Q: The target is a STAS domain-containing protein from Psychrosphaera.

Target sequence: MSELSYKNQFGSIKMTIHENILISEFEGAVSVSIVEFFIKAAKTLIKKINAEKWGYISCSKQAEAATPDAEKLLIQSAHLFYDMGCVQSAYVLTSPIAISQVQKLRASIGIDEPLKNILFDDLQQAKDFILNTLQSYE

Starting minibinder: SEEEEEEELMKFFEGIDEDDLIDLILFYMKYMFGMSEEELKAAAKKLKKMSKKQLAKILAMLMMMNERQ

Backbone model:
């Protein structure tokens, strides 16, 4: 399966779908244009999934950090995702800065569950977790 | 090959609405070519007259160009 992708001088974003899961891979510095592409691609791919309930994975081992303005947009995208039917997220992250930013993002949208509960070592573990969760909604 | 990559992308784009294809094309025009809001508005009018196959081909070309920067 192909993907939607965009890169600039400092970072990149690749987006694809697998079953009812939206999967993103950020790399490097996550700037405003990267997140703008992420949101446009996400809306497009969520329509392609065409399911009332779906899951999200950020498999972003090579992501270093989001800029402050990009971080604000990422928070907006999290609200959008839940409004559009996202029922579970999972993360594969390496950078302590990226992990801290996701923890802050989750707190800002009212999620108190520790990120460690949905932070996985690899994409397959994240996929298995999301697919198991989605099965409970069938 | 580039032809194989293009064909694979166009196959992927078949499930995407024309409006979403146009939005993505305009995104690349803004950030790769520095097009102004006025130029983007004019481009949007031209893109709306194109077939879905034409839009998918343009989008595939832009994504491949971006990847090779």
């Amino acid at each position: 399966m192909s993907e939607l992708s965009y890169k600039n001088q400092f970072g990149s974003i690749k987006m694809t779908i697998h079953e009812n899961i939206l999967i993103s891979e950020f790399e490097g510095a996550v700037s405003v244009s990267i997140v703008e592409f992420f949101i446009k691609a996400a809306k497009t791919l969520i329509k392609k999934i065409n399911a009332e309930k779906w899951g999200y994975i950020s498999c972003s081992k090579q992501a270093e950090a989001a800029t402050p303005d990009a971080e604000k947009l990422l928070i907006q995208s999290a609200h959008l995702f839940y409004d559009m039917g996202c029922v579970q997220s999972a993360y594969v992250l390496t950078s302590p800065i990226a992990i801290s930013q996701v923890q802050k993002l989750r707190a800002s949208i009212g999620i108190d569950e520790p990120l460690k509960n949905i932070l996985f070592d690899d994409l397959q573990q994240a996929k298995d977790f999301i697919l198991n969760t989605l099965q409970s909604y069938e | 090959s580039e032809e194989e990559e293009e064909e694979e992308l166009m196959k992927f784009f078949e499930g995407i609405d024309e409006d979403d294809l146009i939005d993505l094309i305009l995104f690349y025009m803004k950030y790769m070519f520095g097009m102004s809001e006025e130029e983007l508005k004019a481009a949007a009018k031209k893109l709306k007259k194109m077939s879905k196959k034409q839009l998918a081909k343009i989008l595939a070309m832009l994504m491949m160009m971006n990847e090779r920067q």

A: All structures here, and all verdicts on whether binding rises, falls or holds, are computed rather than measured.

Q: What do the binder edits M10->V and Y31->E do?

A: M10 has no stable target contact, while Y31, in helix 2, rests against target Y6, S33 and E36 and hydrogen-bonds to E36. The pair is predicted to be neutral, so the starting design remains the incumbent. V10 is also uninvolved, and E31 keeps the Y6 contact but puts a negative charge near E36. The tyrosine's hydrogen bond seems dispensable.

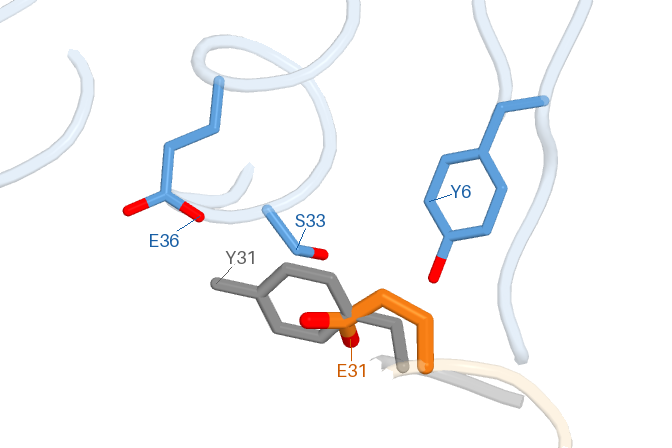
Binder Y31->E beside target Y6, S33 and E36, with the old side chain gray, the new one orange and target residues blue. In every panel, a dashed line is a polar contact in that particular model; the discussion ignores those that don't recur across predictions.

Q: How about D20->H with N66->E?

A: D20, in helix 2, touches target T44 and forms a salt bridge with K47. N66, in helix 4, meets target Y6 and hydrogen-bonds to the K7 backbone. Predicted binding is far weaker, and the incumbent stays. No reliable binding arrangement emerges, so the loss of the salt bridge is only a possible cause.

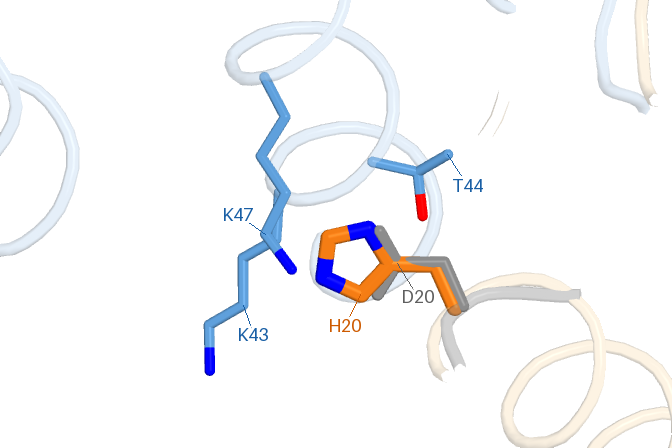
Binder D20->H, overlaid on the incumbent's pose, with target K43, T44 and K47.

Q: And E8->P with F27->M?

A: E8, in helix 1, grazes target S2, while F27, in helix 2, lies against target Y6, E36, F37 and K40. This mutant is predicted to bind far worse and is dropped. Its placement is uncertain. Proline may disrupt the helix, and methionine may cover the patch less well than a flat ring.

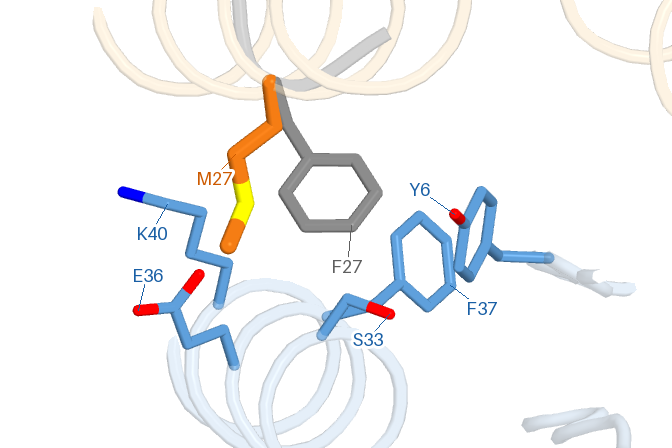
Binder F27->M, overlaid on the incumbent's pose, with target Y6, S33, E36, F37 and K40.

Q: What happens with F12->T and F27->V?

A: F12, in helix 1, contacts target S2, E3, L4, L45 and K48, and F27 covers the patch just described. The modelled interface deteriorates, so neither edit is kept. T12 reaches only target S2, and V27 only target F37 and K40. Both smaller side chains probably bury less surface.

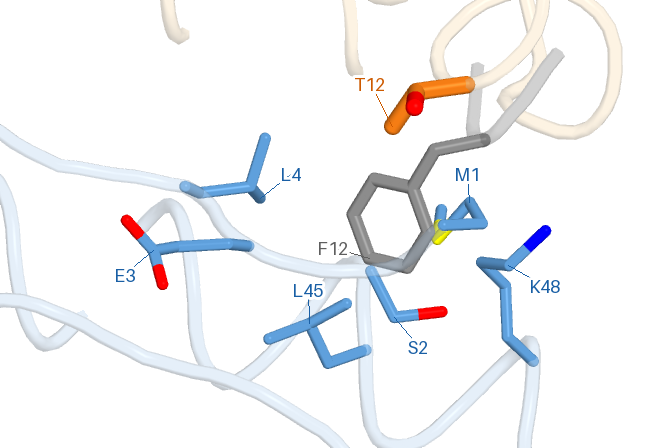
Binder F12->T with target S2, E3, L4, L45 and K48.

Q: What about L24->Y with Y31->W?

A: L24, in helix 2, sits on target L4 and F37, and Y31 on target Y6, S33 and E36. The pair is predicted to be highly deleterious, leaving the incumbent in place. The bulkier rings may crowd the interface, but there is no dependable structure to confirm this.

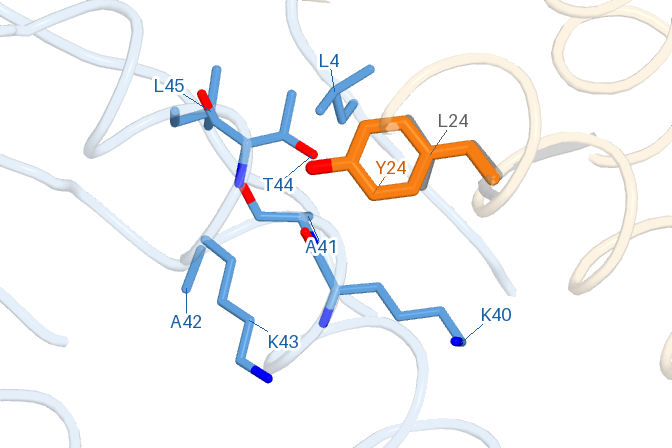
Binder L24->Y, overlaid on the incumbent's pose, with target L4, K40, A41 and T44.

Q: How does Y31->E with N66->R fare?

A: Both old residues touch target Y6, with Y31 also bonding to target E36 and N66 to the target's K7 backbone. The modelled interaction gets much weaker, and the mutant is discarded. It cannot be placed reliably. Since Y31->E is tolerated alongside M10->V, suspicion falls on the long, charged arginine or on the combination.

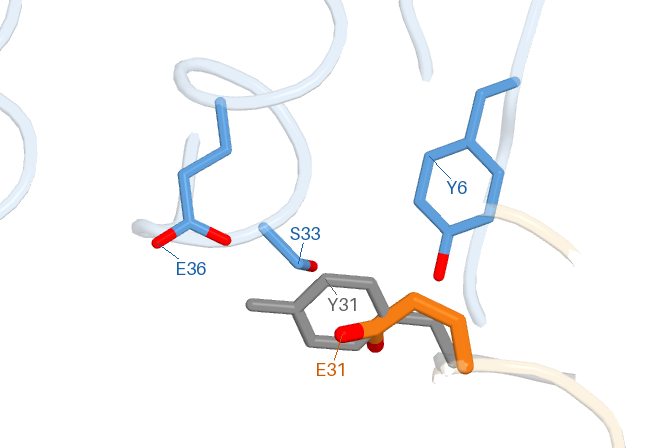
Binder Y31->E with target Y6, S33 and E36.

Q: And E5->R with Y31->E?

A: E5, in helix 1, makes no lasting contact, and Y31 again meets target Y6, S33 and E36. Predicted binding is far stronger, and this mutant becomes the incumbent. R5 brushes target M1, S2 and E3, while E31 touches target Y6 near the like-charged E36. Reversing the charge near target E3 plausibly helps, though neither edit appears alone and such light contacts hardly explain so large a gain.

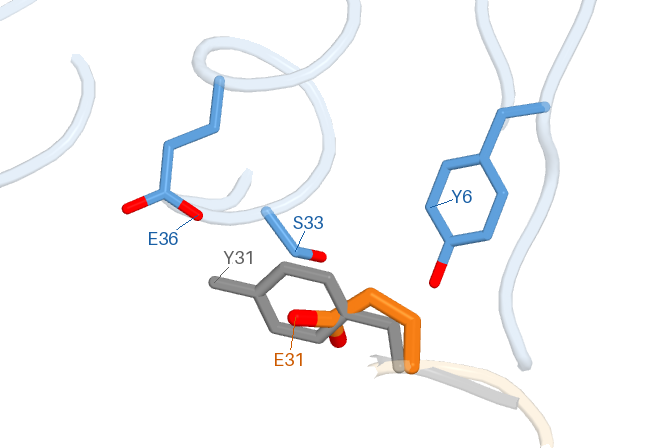
Binder Y31->E with target Y6, S33 and E36.

Q: What do F12->H and E31->W do to that design?

A: F12 contacts target S2, E3, L45 and K48, and E31 leans on target Y6. The mutant is predicted to bind worse, so the incumbent holds. H12 hydrogen-bonds to target M1 and S2 but leaves L45 and K48. W31 trades target Y6 for V32, S33 and E36. The new contacts may not make up for the lost packing.

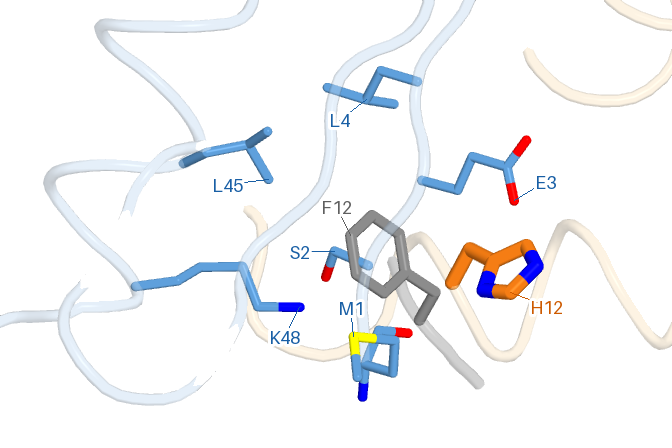
Binder F12->H with target M1, S2, E3, L45 and K48.

Q: What about L9->H with Y28->D?

A: L9, in helix 1, only skims target S2 and E3. Y28, in helix 2, presses on target Y6 and F37 and hydrogen-bonds to the S5 backbone. The modelled interface deteriorates sharply, and both edits are dropped. H9 stays peripheral, while D28 loses the bond and scarcely reaches either ring. A short, charged side chain probably suits this aromatic patch poorly.

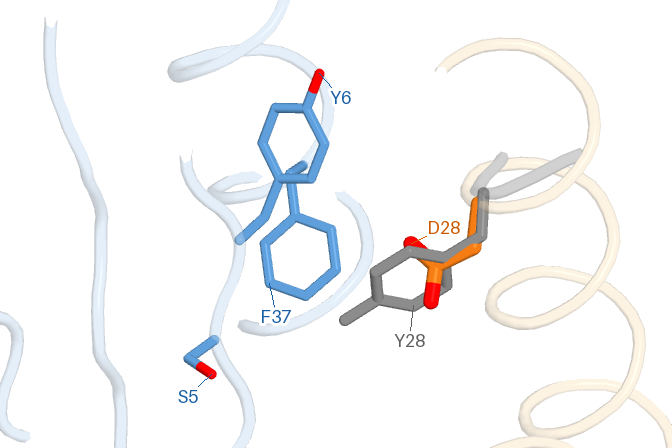
Binder Y28->D with target S5, Y6 and F37.

Q: How do L24->F and F27->Y compare with the incumbent?

A: L24 touches target L4 and F37, and F27 spans target Y6, E36, F37 and K40. Predicted binding is weaker, so neither is adopted. F24 adds target K40, A41 and T44, while Y27 bonds to the target's S33 backbone but leaves E36 and K40. Binder D23 also loses its salt bridge to target K40. The added bulk may disturb the fit around that lysine.

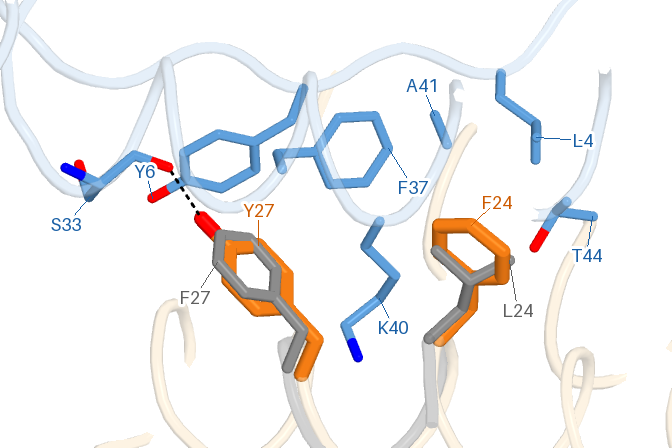
Binder L24->F and F27->Y with target L4, Y6, S33, F37, K40, A41 and T44.

Q: And R5->F with Y28->Q?

A: R5 lightly meets the target's first residues, and Y28 engages target S5, Y6 and F37. This pair is predicted to be strongly deleterious and is not kept. F5 finds no steady partner. Q28 preserves the S5 backbone bond but loses both rings, suggesting that the bond cannot replace the packing, although removing the arginine may also cost.

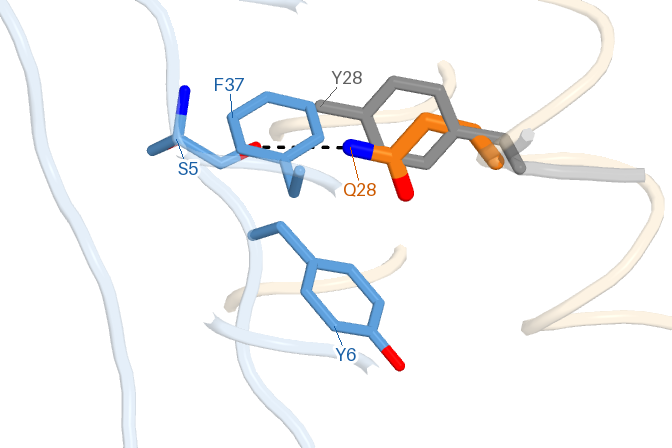
Binder Y28->Q with target S5, Y6 and F37.

Q: What happens with Y28->F and M63->Q?

A: Y28 has those same contacts, and M63, in helix 4, rests on target L4. Predicted binding is about the same, so the incumbent stays. F28 keeps target Y6 and F37 but lacks the hydroxyl that bonds to S5. Q63 lies against target L4 and S5 and hydrogen-bonds to the E3 and S5 backbone. A loss and a gain may cancel, or both may be small.

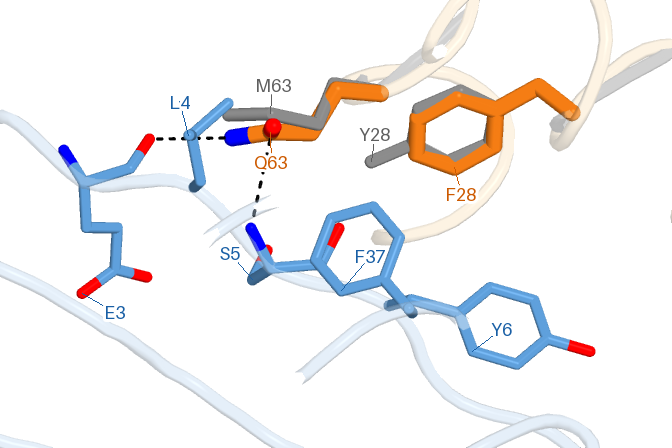
Binder Y28->F and M63->Q with target E3, L4, S5, Y6 and F37.

Q: How about D20->N with E31->N?

A: D20 touches target T44 and pairs with K47, while E31 sits on target Y6 near E36. The mutant is predicted to bind much worse and is set aside. Its position on the target is unresolved. Both mutants that replace D20 fare badly, which hints that its charge matters, but each carries a second edit.

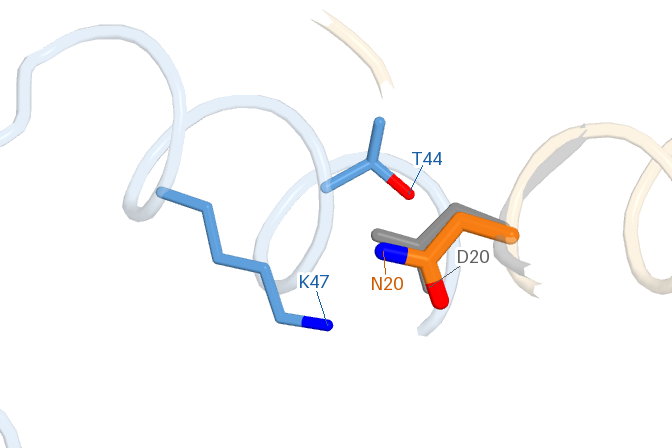
Binder D20->N, overlaid on the incumbent's pose, with target T44 and K47.

Q: And F12->T with E31->I?

A: F12 meets target S2, E3, L45 and K48, and E31 meets target Y6. The modelled interaction gets far weaker, and the incumbent remains. I31 still touches Y6, but T12 keeps only target S2 and a backbone hydrogen bond to K48. Binder L24 also loses target L4, and binder Y28 loses target Y6, so the interface may loosen more widely.

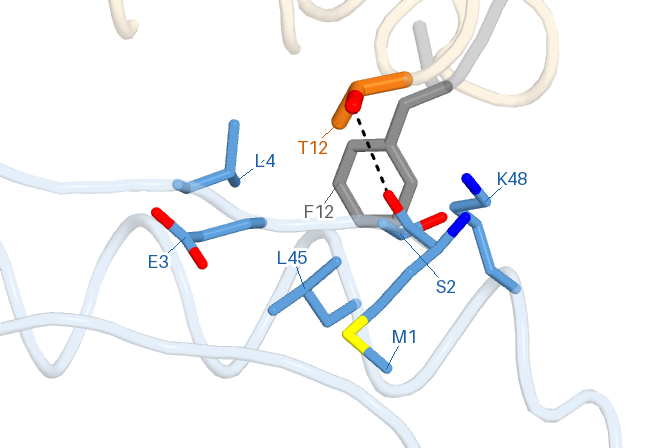
Binder F12->T with target S2, E3, L4, L45 and K48.

Q: What do I16->L and M63->Q do?

A: I16, in the loop after helix 1, touches target T44, and M63 touches target L4. The modelled interface improves, making this mutant the incumbent. L16 reaches target K48 as well as T44, while binder F12 lets go of K48. Q63 keeps target L4 and hydrogen-bonds to the E3 and S5 backbone and the S5 side chain. An amide probably suits this stretch of backbone, but M63->Q is neutral alongside Y28->F, so neither edit earns sole credit.

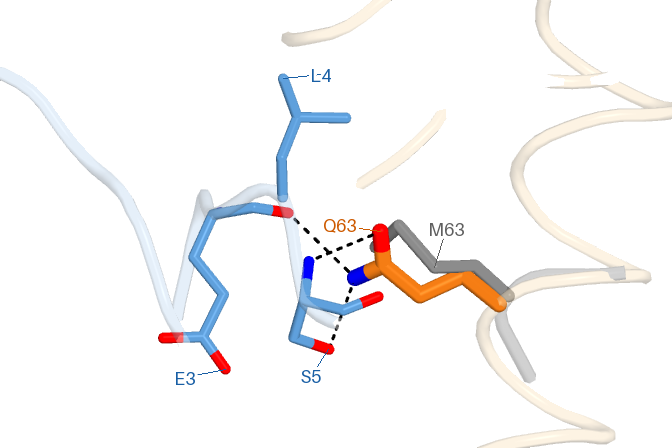
Binder M63->Q with target E3, L4 and S5.

Q: How does D23->E with Q63->W fare?

A: D23, in helix 2, lies against target K40 in a salt bridge, and Q63 engages target E3, L4 and S5. Predicted binding is much weaker, so both edits are rejected. E23 keeps the bridge without the packing. W63 retains only a hydrogen bond to target S5, and binder R5 loses a salt bridge to target E3. Tryptophan probably cannot reproduce the amide's fit along the backbone, though the longer acid may contribute.

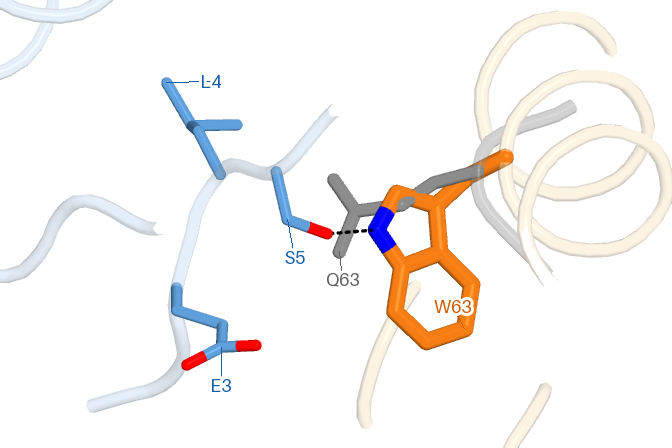
Binder Q63->W with target E3, L4 and S5.

Q: Which design is best overall?

A: The incumbent carrying E5->R, I16->L, Y31->E and M63->Q is predicted to bind far better than the start, and its interface is modelled with confidence.

Its sequence: SEEEREEELMKFFEGLDEDDLIDLILFYMKEMFGMSEEELKAAAKKLKKMSKKQLAKILAMLQMMNERQ

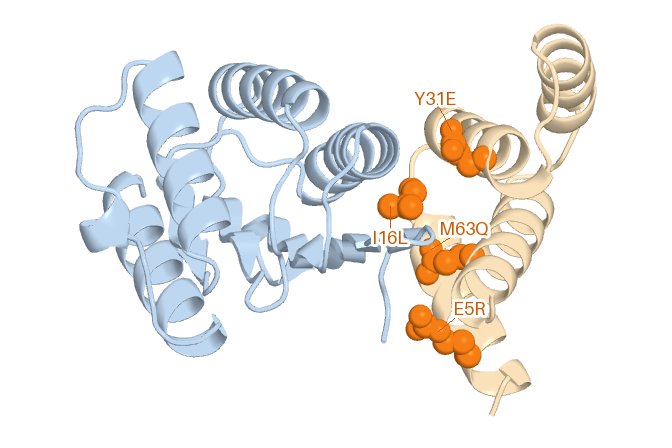
The whole final complex, with the target pale blue, the binder pale orange and side chains that differ from the start as orange spheres.

Q: What does this target want from a binder?

A: The predictions favor a hydrophobic center of well-fitted side chains. Binder F27 and an aromatic ring at 28 cover target Y6 and F37, binder L24 and F13 meet target L4, and binder F12 reaches target L45. Leucine at 16 adds packing against target T44 and K48.

Around that center, they favor complementary charges: binder R5 near target E3, binder D17 and D20 near target K47, and binder D23 near target K40. Amides at binder 63 and 66 hydrogen-bond to the target backbone at E3, S5 and K7. Binder position 31 tolerates glutamate despite the nearby target E36.

Because the edits come in pairs, individual blame is tentative. Still, the predictions argue against smaller residues at binder 12 or 27, losing the ring at 28, removing the charge at 20, charged residues at 66, and bulky rings at 24 or 63.